Mutations in a minibinder against lachrymatory-factor synthase

Target, lachrymatory-factor synthase: MEQQSPPPPPSKWEGEVSAETPAADPHQIWPLLTDDFCSLHKWLPFVDTCHYVEGVPGQPGLVRHCAVTVTPSSIKWAKERLNLIDPIAHTLTYEILDNNMGFKSYVATMKLLQGSGGGCKFVWSFVADPIEGWPLEEFVKYLDSGLHQMVNKMADFLKKSPL

Starting binder, 90 residues: SAEEDKEYTRDDVDAVEGKMMLLFSKMRTELHKSGQATPAGKAAVEAEIERKKRLFEQIKALFAKLKKTKDPKKRRKIMAQMRALERQIL

The two are predicted to dock like this:
């Protein structure tokens, strides 16, 4: 007789997307990610506003508020806290504290690596509870599209403003 | 020139894409909250999502044409078409 096992706990969603640019090294990109943590709208065109809420720039506990006007009657927003920032590993982790987009939990990590032929590789990963209204595959594609947009915009900026 | 002459840029195309994906999430969430998540209700929402994706493909095609167009009058007409499609999506 086969023993009945308990049902498995609800699964978390996990995903990872990446993009590369030959136009800049990790050390050139890192300040854009970290100095502009509370100015994300500079790097993601669909984000209309991003502003400081609380905490100390460059340190865990820094909180940003991002908002998107999807339609005149539909504004989506999230508050996000920086949880880890490691300038040696070029890694930062943040999580959603509050939002109106249906997230119950969401933790993300952005890591910069040396690109395979020079330049920079971005690796953006997350762990989240399943989100109502998002097929997982479409959420991953949304992140992938946003990552590529951000990488292109940062690369274009660094080309126009060589150090 | 005035506000009507503002260029339609890659950032504008990218913004429409991101906002459109958030709109799709909202449409699916509203279906679930309404209790209308029957097979027919889901099919109707997914059909409308596919229609909006096709409108966005037209925006991308017009953007490619805009990049190849130098005549200011033709450029203004293309940008007006792109803005009209954007309003149908969002």
């Amino acid at each position: 007789m086969e023993q009945q096992s308990p049902p498995p706990p609800p699964s978390k969603w996990e995903g990872e997307v990446s993009a590369e640019t030959p136009a800049a090294d990790p050390h050139q990109i890192w300040p854009l990610l970290t100095d502009d943590f509370c100015s994300l709208h500079k790097w993601l065109p669909f984000v209309d506003t991003c502003h400081y809420v609380e905490g100390v720039p460059g340190q865990p506990g820094l909180v940003r508020h991002c908002a998107v006007t999807v339609t005149p009657s539909s504004i989506k927003w999230a508050k996000e806290r920086l949880n880890l920032i490691d300038p040696i590993a070029h890694t930062l982790t943040y999580e959603i504290l509050d939002n109106n987009m249906g997230f119950k939990s969401y933790v993300a990590t952005m890591k910069l690596l040396q690109g395979s032929g020079g330049g920079c590789k971005f690796v953006w990963s997350f762990v989240a509870d399943p989100i109502e209204g998002w097929p997982l595959e479409e959420f991953v594609k949304y992140l992938d599209s946003g990552l590529h947009q951000m990488v292109n915009k940062m690369a274009d900026f660094l080309k126009k403003s060589p150090l | 020139s005035a506000e009507e002459d503002k260029e339609y840029t890659r950032d504008d195309v990218d913004a429409v894409e991101g906002k459109m994906m958030l709109l799709f999430s909202k449409m699916r969430t509203e279906l679930h909250k309404s209790g209308q998540a029957t097979p027919a209700g889901k099919a109707a929402v997914e059909a409308e999502i596919e229609r909006k994706k096709r409108l966005f493909e037209q925006i991308k095609a017009l953007f490619a044409k805009l990049k190849k167009t130098k005549d200011p009058k033709k450029r203004r007409k293309i940008m007006a078409q792109m803005r009209a499609l954007e309003r149908q999506i969002l």

The site on the target comprised strand residues, including D48 and V68 to T71, a helix bearing E138, Y142, Q149 and K153, and loops containing P45, F46 and I131 to P135. The binder met it mainly through its first helix. All structures and binding effects here are computed estimates, and only experiments could confirm them. Each round mutated the best design so far, called the working design, and was compared with it.

Round 1. The binder mutation K19→S made predicted binding far weaker. In the first helix, K19 had lain against the target's F46, V68, T69 and V70, forming a salt bridge with D48 and a hydrogen bond to the T69 backbone. The variant could not be placed reliably on the target. Serine presumably lacked the reach and charge to replace lysine, and the starting binder remained the working design.

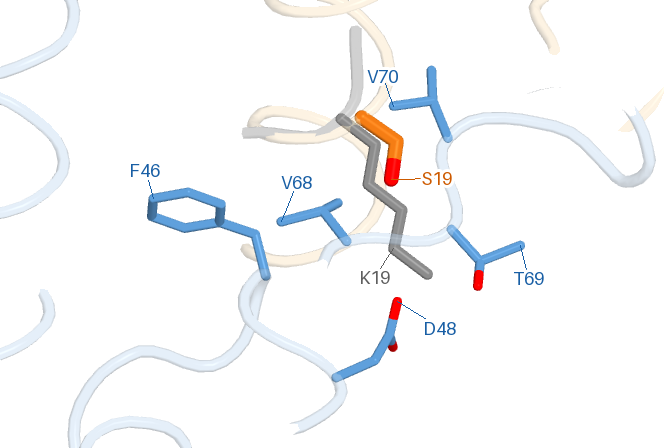
K19→S on the earlier pose, with the old side chain in gray, the new one in orange and target residues F46, D48, V68, T69 and V70 in blue. Each close-up shows one of several predicted models, with close polar atoms joined by dashes; the text counts only contacts that most of the models share.

Round 2. With L23→V and R28→K together, the design was far inferior by the score and was set aside. L23 had only grazed the target's V70, whereas R28 had rested on G133 and P135 and paired with the charge of E138. No dependable pose emerged. Lysine keeps arginine's charge without its broad hydrogen-bonding group, and valine suits a helix less well than leucine, so either could have contributed.

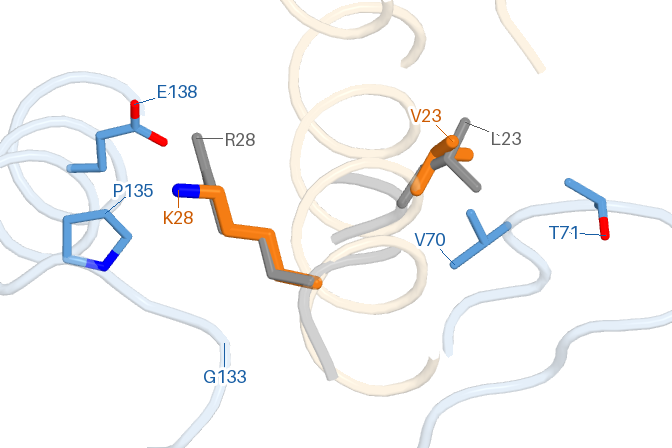
L23→V and R28→K on the earlier pose, with target V70, T71, G133, P135 and E138.

Round 3. After D11→L, predicted binding was greatly reduced, and the mutation was dropped. Early in the first helix, D11 had touched the target's P45 and formed a salt bridge with K153. Leucine is about as long but cannot pair with a lysine's charge, which may explain why the variant's placement was uncertain.

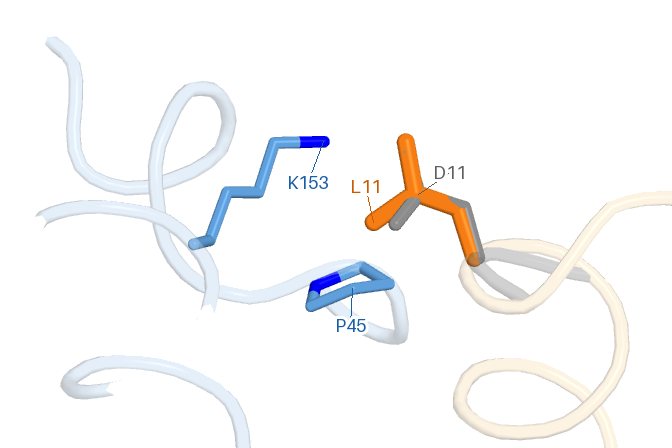
D11→L on the earlier pose, with target P45 and K153.

Round 4. K19→I gave weaker predicted binding and was not kept. The binder adopted a different pose, with I19 against the target's D48, A67, V68 and I75. The D48 salt bridge and the hydrogen bond to T69 were gone, suggesting that nonpolar packing alone could not hold the original arrangement.

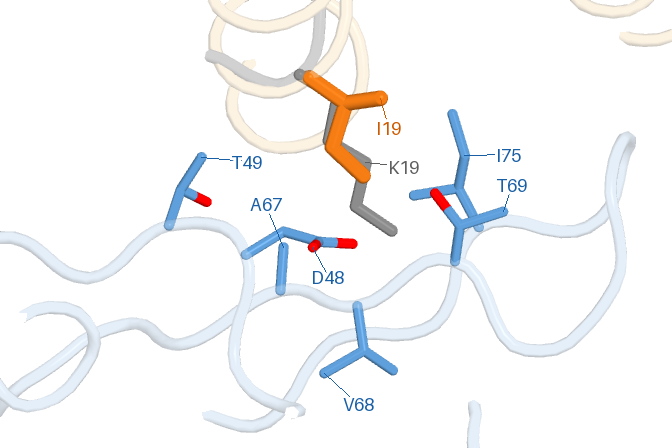
K19→I, with the old binder laid onto the new pose, near target D48, A67, V68, T69 and I75.

Round 5. Combining L23→S with L90→F made the modelled interaction much weaker, and neither was retained. L23 had brushed the target's V70, while L90, at the binder's C-terminus, had lightly touched V70 and T71. Such marginal contacts did not explain why no reliable pose was found.

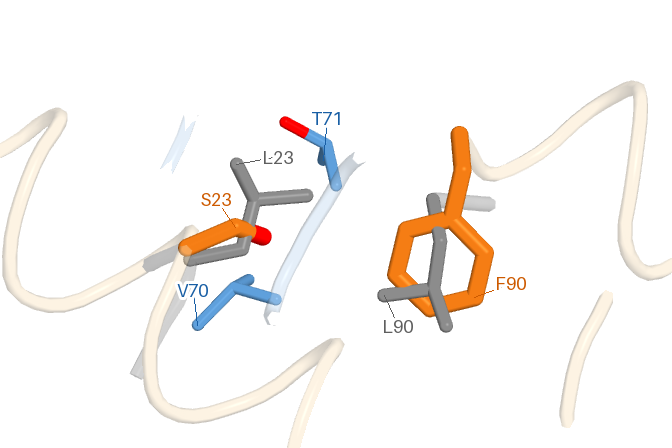
L23→S and L90→F on the earlier pose, with target V70 and T71.

Round 6. The pair A15→V and R28→T greatly reduced predicted binding and was discarded. A15 had sat against the target's P45, and R28 had supplied the salt bridge to E138. Valine might have crowded the proline, and threonine is short and uncharged. With both changed and the pose uncertain, their effects could not be separated.

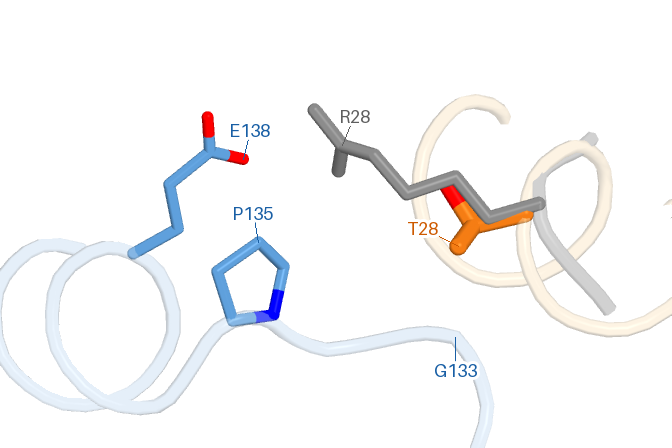
R28→T on the earlier pose, with target G133, P135 and E138.

Round 7. K19→N was far inferior by the score, so the working design stood. N19 made only glancing contact with the target's F46, and the binder shifted. Its D11 left P45 and K153 to hydrogen-bond with N152, and D14 also left P45. A backbone hydrogen bond from D14 to the target's S145 and packing of binder M21 on K141 apparently did not compensate. A neutral amide seemed a poor substitute for a long cation.

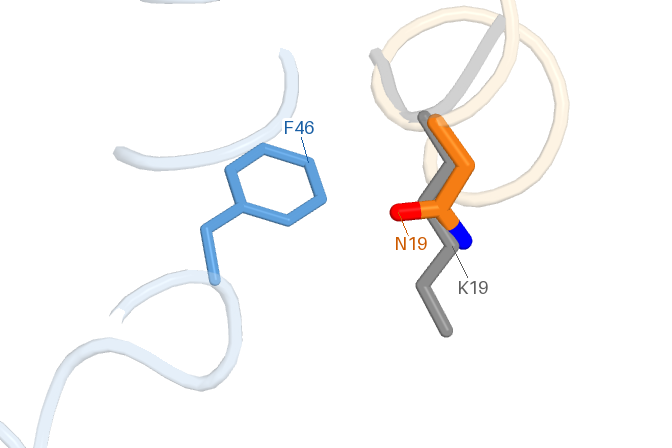
K19→N, with the old binder laid onto the new pose, near target F46.

Round 8. For K19→V, predicted binding was much weaker, and lysine was kept. The variant had no trustworthy pose. Valine offers neither a charge for the target's D48 nor a side-chain donor for the T69 backbone, a deficit it shares with isoleucine.

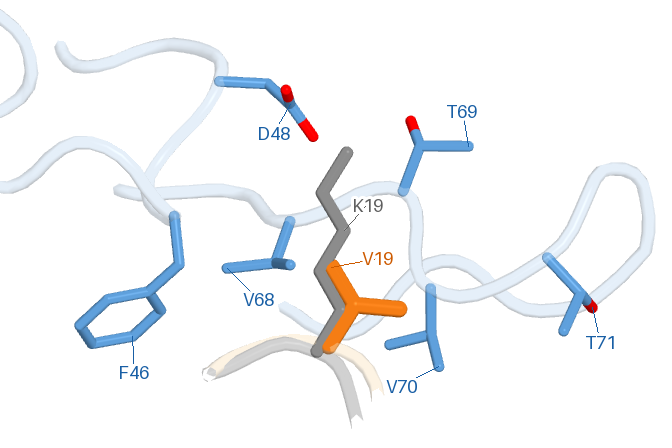
K19→V on the earlier pose, with target F46, D48 and V68 to T71.

Round 9. When D14→E was joined with R28→L, the modelled interaction got far weaker, and both were rejected. D14 had lain against the target's P45 and Q149. Glutamate lengthened that side chain, while leucine removed the charge that R28 had presented to E138. The pose was unresolved, and either mutation could have been responsible.

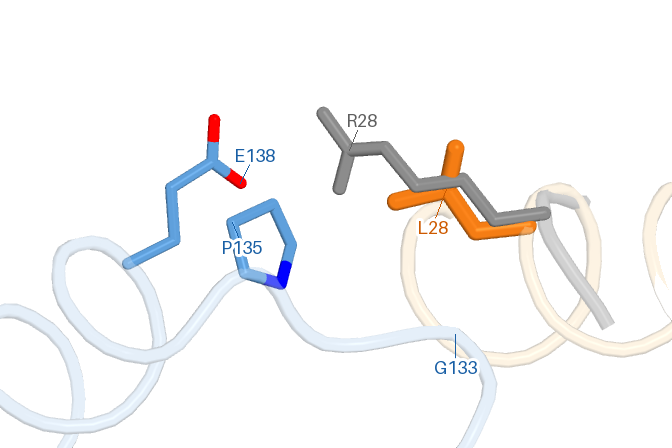
R28→L on the earlier pose, with target G133, P135 and E138.

Round 10. L22→F made predicted binding stronger and entered the working design. In the middle of the first helix, L22 had contacted the target's V68, V70, W134 and Y142. The ring kept these neighbors and also reached F46, K76 and M101, probably filling this largely hydrophobic patch more completely. Binder S25 gained a hydrogen bond to the E132 backbone and T29 settled against E132, although K19 lost touch with V70 and K26 with K76.

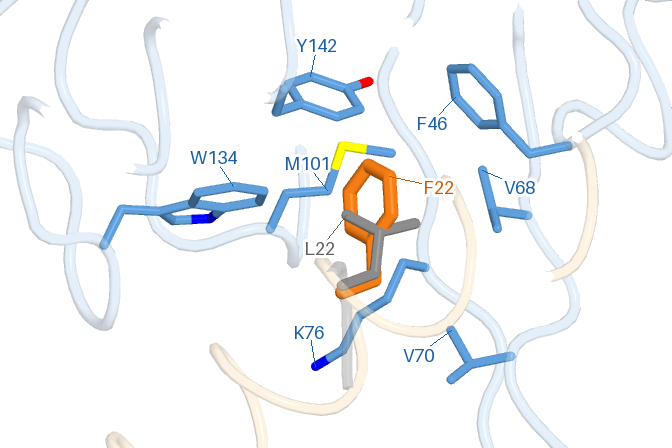
L22→F with target F46, V68, V70, K76, M101, W134 and Y142.

Round 11. With T29→V, predicted binding was improved, and the mutation was carried forward alongside F22. Valine, which has a methyl in place of threonine's hydroxyl, lay against the target's E132 as threonine had. Binder R28 gained a hydrogen bond to the G133 backbone, while L23 lost contact with V70. A nonpolar group may have suited this loop better, though the mutated residue's own contacts did not show why.

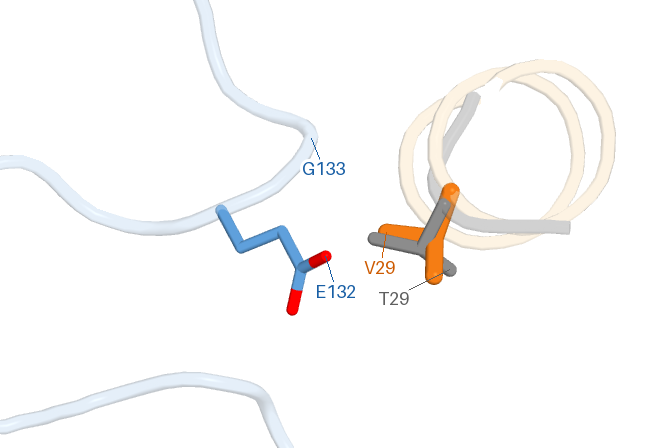
T29→V with target E132 and G133.

Round 12. F22→L together with K26→Q was superior by the score and became the working design, with V29 retained. The restored leucine held on to the target's F46, V68, V70 and Y142 but gave up K76, M101 and W134. K26 had merely touched S74, whereas Q26 hydrogen-bonded to it and lay against K76. Binder M21 moved from W134 and E138 to K141 and S145, R28 packed against E138, and S25 lost its bond to E132. Removing a positive charge near the target's K76 may have helped, but Q26 was never tested alone.

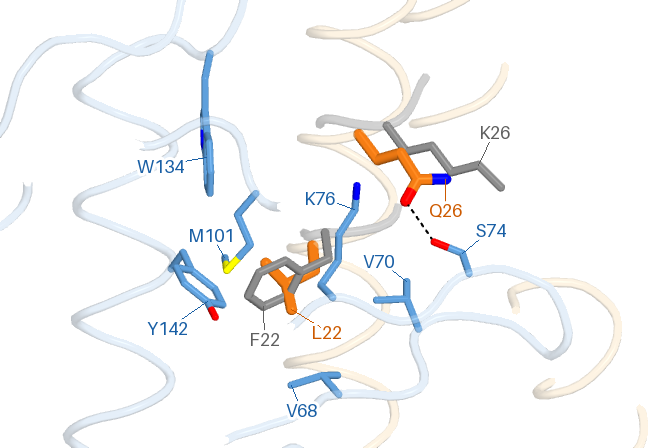
F22→L and K26→Q with target V68, V70, S74, K76, M101, W134 and Y142.

Round 13. K19→N with L22→R left predicted binding far weaker, and the working design was unchanged. No credible pose was obtained. Asparagine gave up lysine's link to the target's D48, and arginine brought a charge to the position that had faced F46, V68, V70 and Y142. Since K19→N alone had been very costly in round 7, arginine's share was unknown.

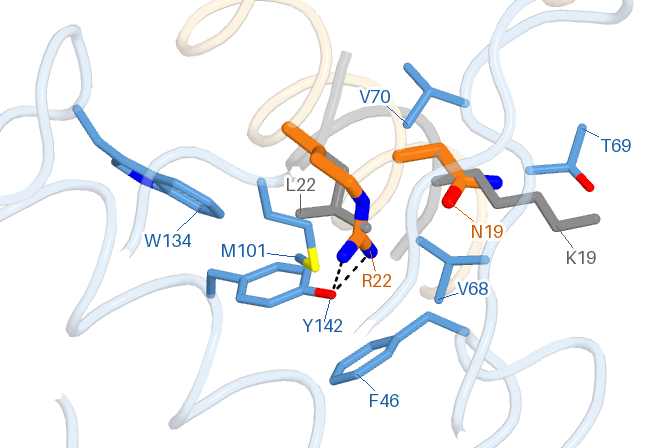
K19→N and L22→R with target F46, V68, T69, V70, M101, W134 and Y142.

Round 14. A15→G left predicted binding essentially unchanged, and alanine stayed. Its methyl group had rested on the target's P45, whereas glycine only skimmed P45 and F46. That small contact appeared to contribute little.

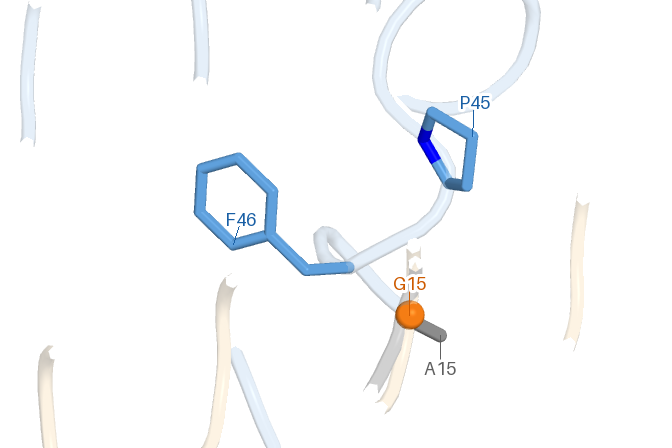
A15→G with target P45 and F46.

Round 15. Following V29→D, the modelled interaction got much weaker, and the mutation was not adopted. In the working design V29 had come to lie against the target's W134, but aspartate made only slight contact with E132. Farther along the helix, K19 lost its F46 contact and T69 hydrogen bond, and D14 lost its backbone bond to Q149. A carboxylate was probably ill suited to a place beside a tryptophan ring and another acid.

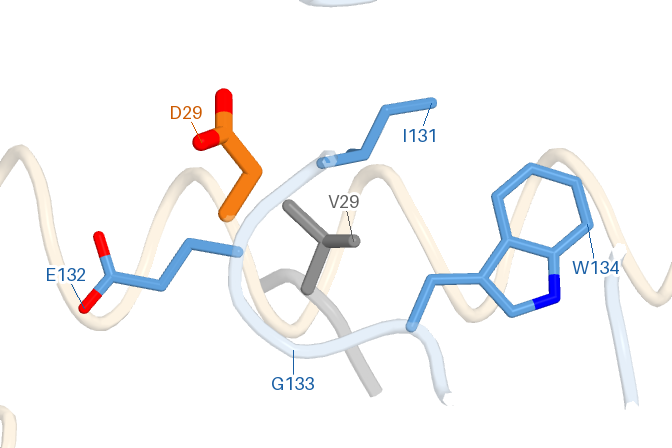
V29→D with target I131, E132, G133 and W134.

The best design overall came from round 12 and differed from the start by K26→Q and T29→V. It was far superior by the score, and its interface was modelled with confidence.

Final binder: SAEEDKEYTRDDVDAVEGKMMLLFSQMRVELHKSGQATPAGKAAVEAEIERKKRLFEQIKALFAKLKKTKDPKKRRKIMAQMRALERQIL

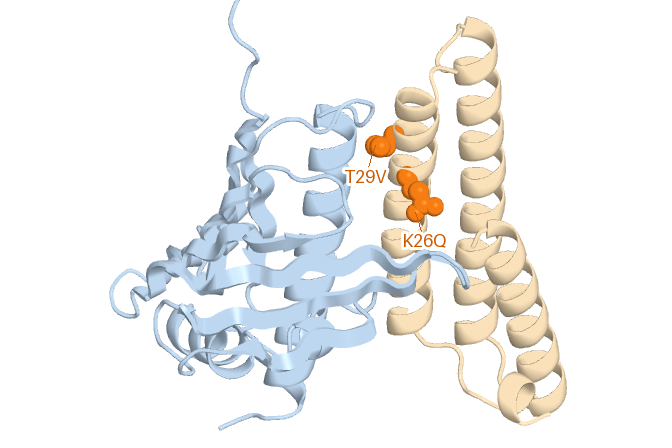
The final complex, with the target in pale blue, the binder in pale orange and the side chains that differ from the start as orange spheres.

Against this target, the predictions favored a helix with a hydrophobic center and charged anchors on either side. The clearest need was lysine at binder position 19, reaching the target's D48 and T69 backbone; serine, asparagine, valine and isoleucine all fared worse. Aspartate at 11, facing K153, was preferred to leucine. Arginine at 28, facing E138, also seemed worth keeping, although it was only replaced alongside other mutations. Position 22 suited a large nonpolar side chain against V68, V70 and Y142, either phenylalanine or leucine, the latter doing best with glutamine at 26 beside S74 and K76. Position 29 favored valine near W134, while position 15 tolerated alanine or glycine. The predictions argued against removing the salt bridges or placing an acid at position 29, beside the target's E132 and W134.